Mutating a nanobody against a bacterial cytoskeletal protein

An arginine, offering both a positive charge and a long stalk to lean against, stands out among the strands of this binding site. The target is a polymer-forming cytoskeletal protein from bacteria, and the binder is a 125-residue nanobody. Every structure and binding outcome here is predicted by computation, not measured.

Target sequence: MSMSPEEKKPVTETSLTKALSRLGQNLIIDGTISGSDDLELAGNFSGKIDLPLHDLSIQKTARVKAEIKAKNVFIHGELDGKLQAERVVIGETGRFSGELIASKVSIQNGARFKGQIKISKDYQP

Starting nanobody: QVQLQESGGGLVQAGGSLRLSCTTSGFSYHILIISWFRQAPGEEREFVGAINVKDGSTYYADSVKGRFTISRDNAKNTFYLQMNSLKTEDTAVYYCAAGFDPTDLLDDEDEYAYWGQGTQVTVSS

In silico complex, binder last:
């Protein structure tokens, strides 16, 4: 081809399909999730989530009790545990309890928060 | 993650008009604020304007008020910066940025988690 396969960086199939994993609302999982996907989590989860370079969305139906490290975390369901992130958004339906360490925290109208927040610009993936 | 791609930059005569586009993809359903910033050579990046994605409210820096307009298309994955009555002082690289908190310092770069690569606008006299 007239263009080399790797010359057009912005819109390669690989770049456009940055991986997203979805775990549905009927799952009950106990364990460790790690890797390089963004993750939507709608079910019950207990354990650890280690996605330091990727985003995590805790959906409205989710009940999560975990230690979490992720880049941007969106909480629309229930999260209990320890959260370390660059940014956290607790949405209108979100409920968080525990310890939260992030560079920035947004708590939207209707969100519920219980516990401690530490603002830290030292997020290390 | 959210991907942002600017387009529409170029060379334009003073007094002319130009429309920039910012296309969003990825976890873009979490975006609540889209903003435009610009950076002229040797200068710090400065706020141009923003749009609240939920209610469509727009905000502008004083230097562009009345000349620039931010809007979005009906598909809601593309945002526009319409620039009218351009001046040589508007010459800059223009960036779009995405944030998750509609209520605070819109002109603070730290409010925005994701940034495009920028598009050059050059206004000649």

Numbering runs sequentially along each chain, not by an antibody scheme. Mutations are always in the binder, whose binding loops are CDR1, CDR2 and CDR3.

Trial 1. The mutations are Y to V at position 29, D to Q at 110, A to T at 113 and Y to F at 114. Originally, Y29 hydrogen-bonds to target E40 and Y114 to target D55 and N72, while A113 and the D110 backbone meet target R87. This combination is expected to weaken the complex greatly, and the starting design stays. No reliable pose emerges, and no single mutation can be blamed.

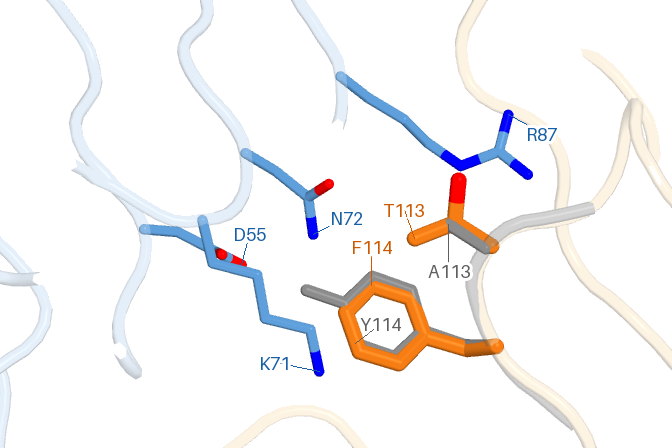
Y to F at 114 and A to T at 113 are overlaid on the earlier pose near target D55, N72 and R87, with old side chains gray, new ones orange and target residues blue. Here and below, any dashes link polar atoms that lie close in one sampled model; the text counts only contacts that most of the models share.

Trial 2. CDR3 takes G to E at position 99 and T to S at 103, where neither old residue touches the target steadily. Predicted binding underperforms the best design so far, and both are dropped. E99 forms salt bridges with target R87 and K104, but binder D110 loses its backbone hydrogen bond to R87, which may offset the gain.

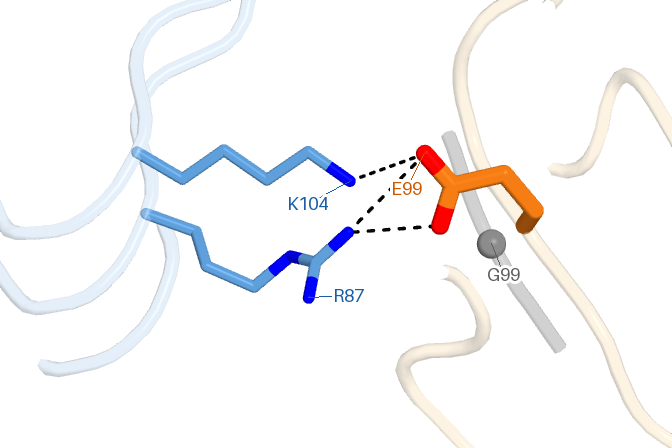
G to E at 99 appears with target R87 and K104.

Trial 3. H to L at position 30 accompanies Y to H at 114. H30 hydrogen-bonds to target S57 and rests against F74, while Y114 bonds to target D55 and N72. The predicted consequence is much weaker binding, so neither is kept. The binder cannot be placed confidently, perhaps because both polar anchors are disturbed.

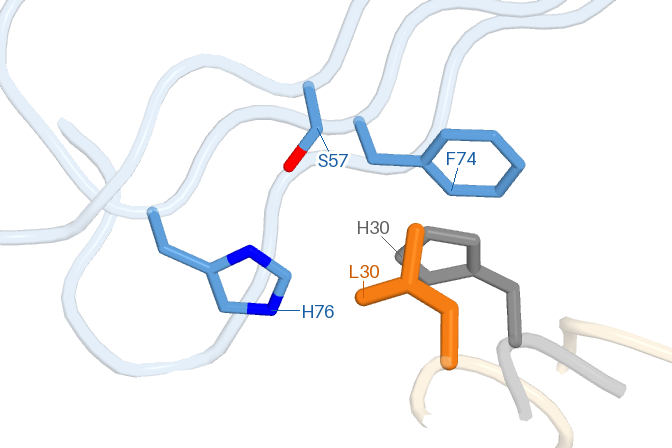
H to L at 30 appears with target S57, F74 and H76.

Trial 4. Y to L at position 114 alone replaces the CDR3 partner of target D55 and N72. The modelled association is far weaker than in the best design so far, and tyrosine stays. There is no trustworthy pose, but leucine's side chain cannot hydrogen-bond, suggesting that tyrosine's hydroxyl, ring or reach matters.

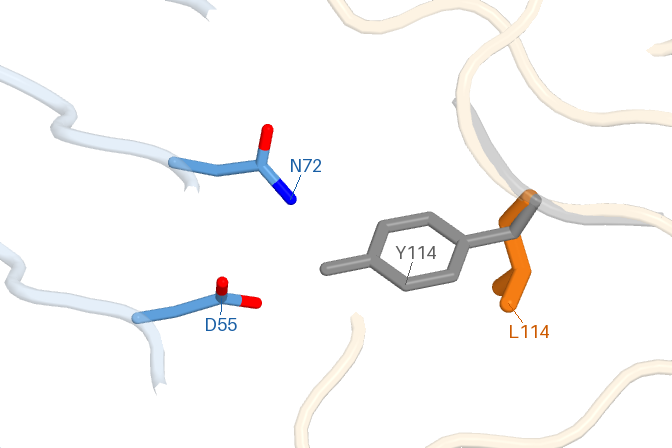
Y to L at 114 is overlaid on the earlier pose beside target D55 and N72.

Trial 5. D to M at position 101 comes with D to S at 110. D101 lies against target S106, and the D110 backbone bonds to target R87. The model says the pair strengthens the interface, and both carry forward. S110 keeps the backbone bond, while M101 spreads across target R87, V89, K104, V105 and S106. A flexible, nonpolar chain probably suits these valines and long stalks, although methionine is not tested alone.

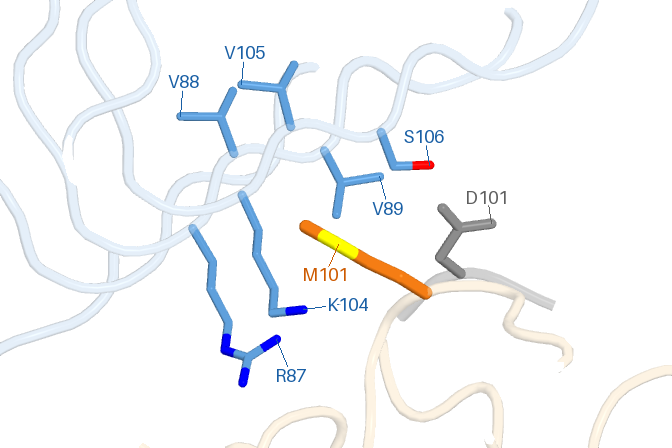
D to M at 101 appears with target R87 to V89 and K104 to S106.

Trial 6. Y to A at position 29 trims the CDR1 side chain that hydrogen-bonds to target E40. This is predicted to enhance affinity, and it is kept. A29 makes no lasting contact, but binder F27 regains its starting contact with target F74. Removing bulk may let the loop settle more favorably.

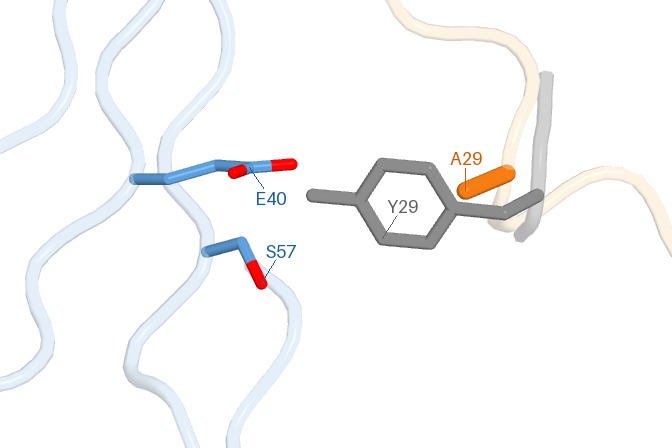
Y to A at 29 appears with target E40 and S57.

Trial 7. CDR3 receives G to E at position 99, P to E at 102, T to S at 103 and L to N at 105. P102 grazes target S106 and Q108, and the others make no steady contact. The set is expected to strengthen the complex, and all four carry forward. Of these, only E99 engages the target, forming salt bridges with R87 and K104. Binder E111 gains backbone hydrogen bonds to the same pair, while binder S110 loses its bond to R87. Since the mutations at 99 and 103 fare worse in trial 2, their value apparently depends on the surrounding sequence.

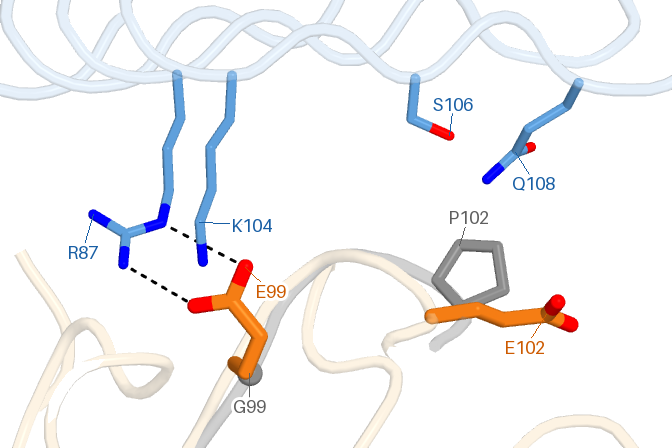
G to E at 99 and P to E at 102 appear with target R87, K104, S106 and Q108.

Trial 8. D to G at position 55 joins M to F at 101. The binder's D55, in CDR2, has no steady partner, whereas M101 covers target R87 to V89 and K104 to S106. Computed binding falls far below the best design so far, and both are discarded. G55 stays uninvolved, F101 misses target V88, and binder E111 loses its backbone bonds. The rigid ring may displace the loop.

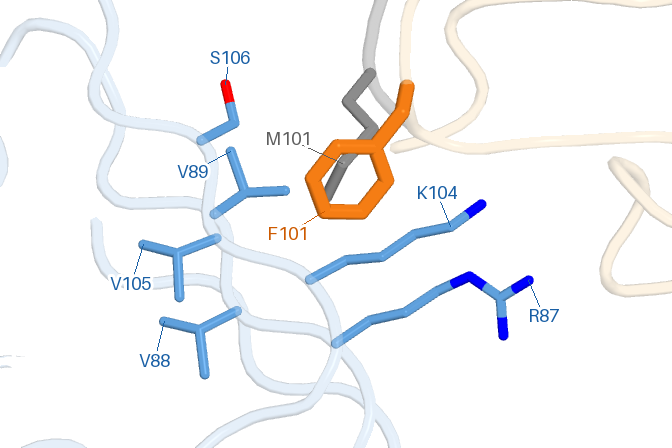
M to F at 101 appears with target R87 to V89 and K104 to S106.

Trial 9. Y to L at position 112 changes a CDR3 residue that only brushes target R87. The predicted result is greatly weakened binding, so tyrosine remains. No dependable pose is found. So light a contact does not explain this, though the ring might support the loop's shape.

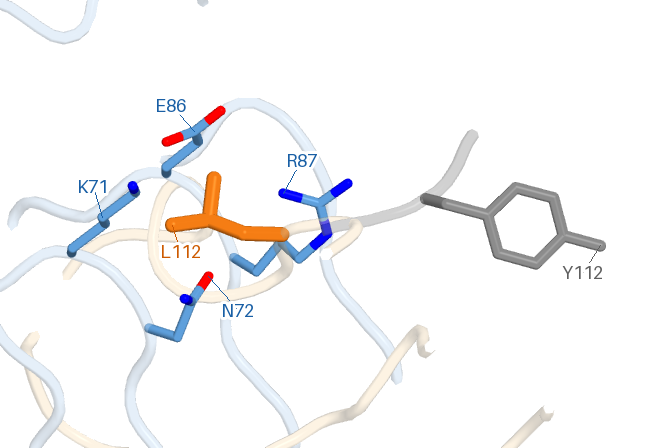
Y to L at 112 is overlaid on the earlier pose near target K71, N72, E86 and R87.

Trial 10. L to Q at position 32 is paired with E to D at 99. L32, in CDR1, lacks steady contact, while E99 bridges target R87 and K104. In this variant, modelled binding is much weaker than in the best design so far, and neither is retained. Q32 skims target Q108, D99 pairs only with R87, and binder E111 loses its backbone bonds. Aspartate may be too short to reach both charges.

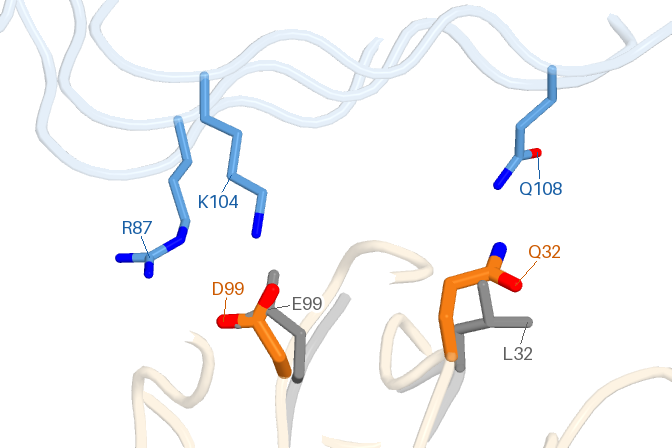
E to D at 99 and L to Q at 32 appear with target R87, K104 and Q108.

Trial 11. The mutations are S to K at position 57, E to T at 99, M to F at 101 and A to D at 113. The binder's S57, in CDR2, has no steady partner, while the other three touch target R87, with E99 and M101 also reaching K104. The model says the interface weakens sharply, and the set is dropped. D113 gains a salt bridge to target R87, but K57 and T99 hold nothing, F101 misses target V88 and V105, and binder E111's backbone bonds vanish. The losses plausibly outweigh the new bridge.

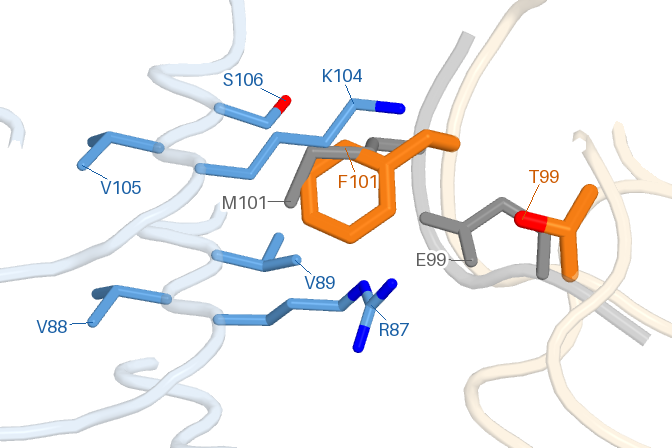
M to F at 101 and E to T at 99 appear with target R87 to V89 and K104 to S106.

Trial 12. A to D at position 113 now comes alone, replacing a methyl group that rests on target R87. This is predicted to reduce affinity greatly, so alanine stays. D113 forms a salt bridge with R87 but sits near the target's negative E86. Binder E111 loses its backbone bond to R87, and binder H30 its bond to target H76. Charge repulsion probably contributes.

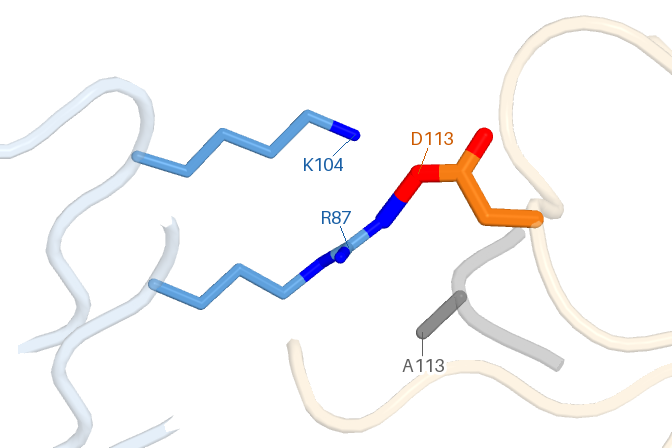
A to D at 113 appears with target R87 and K104.

Trial 13. H to I at position 30 accompanies M to H at 101. H30 hydrogen-bonds to target S57 and H76 and touches F74, while M101 covers the patch around target V89. The pair is expected to weaken the complex severely and is set aside. The pose is uncertain, so lost hydrogen bonding at 30 and added polarity at 101 are only possible causes.

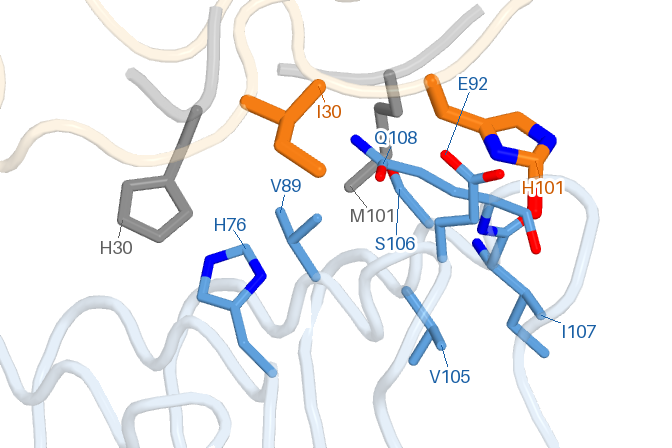
M to H at 101 and H to I at 30 appear with target H76, V89, V105 and S106.

Trial 14. E to S at position 99 and M to F at 101 alter the bridge to target R87 and K104 and the packing beside it. Predicted binding trails far behind the best design so far, which stands. The pose shifts, S99 has no steady partner, and binder E111 loses its backbone bonds. F101 touches the same residues as methionine, so lost charge or a poorer fit may be responsible.

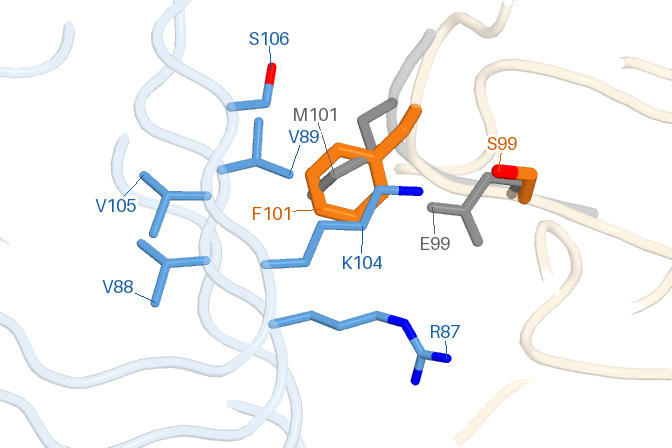
M to F at 101 and E to S at 99 appear with target R87 to V89 and K104 to S106.

Trial 15. F to Y at position 27 comes with F to M at 100. F27 nestles among target L20, D38 to E40, D55 to S57 and F74, while F100 touches target N72 and F74. The computed consequence is much weaker binding, and neither is kept. In a shifted pose, Y27 hydrogen-bonds to target S57 and Q59 but loses most of its packing, and M100 retains only F74. The pocket may not accommodate the added hydroxyl.

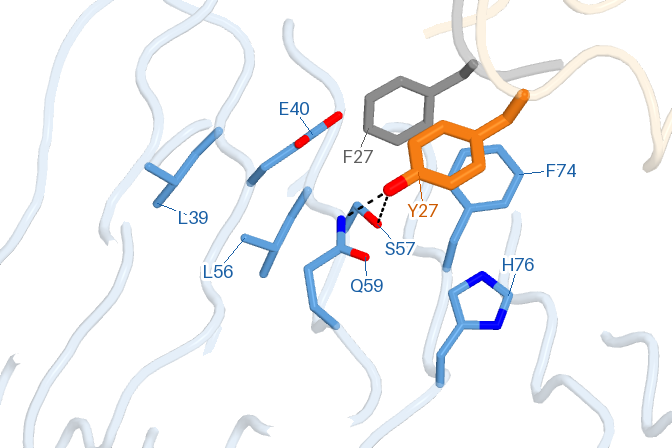
F to Y at 27 appears with target L39, E40, L56, S57, Q59 and F74.

The overall best is the trial 7 design, which includes the mutations of trials 5 and 6 and is predicted to bind far better than the start.

Final nanobody: QVQLQESGGGLVQAGGSLRLSCTTSGFSAHILIISWFRQAPGEEREFVGAINVKDGSTYYADSVKGRFTISRDNAKNTFYLQMNSLKTEDTAVYYCAAEFMESDNLDDESEYAYWGQGTQVTVSS

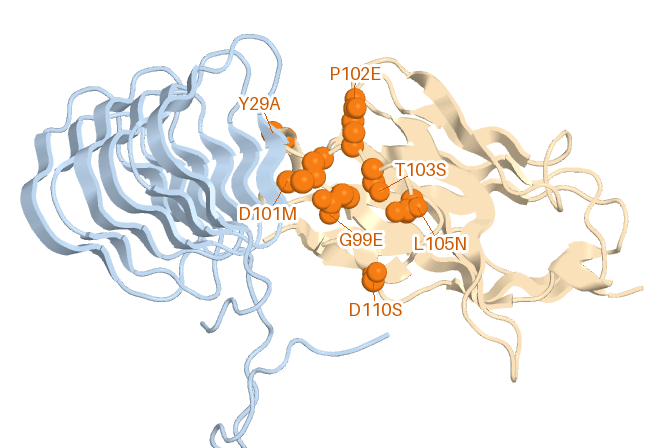
The final complex shows the target in pale blue and the binder in pale orange, with side chains that differ from the start as orange spheres.

Around target R87 and K104, the predictions favor a flexible, nonpolar methionine at binder position 101 and, in the final loop context, a long, acidic glutamate at 99. They also favor a small alanine at 113 and an E111 whose backbone can reach both target residues. Across the rest of the site, they favor keeping the binder's F27 in its pocket, F100 against target F74, H30 bonded to target S57 and H76, and Y114 bonded to target D55 and N72. Tyrosine at 112 and a small residue at 29 are preferred despite making little contact.

The clearest things to avoid, each predicted from a lone mutation, are leucine at 112 or 114 and aspartate at 113. Rings at 101, shorter replacements for E99, aliphatic residues at 30 and tyrosine at 27 also look unfavorable, though they are tried only alongside other mutations.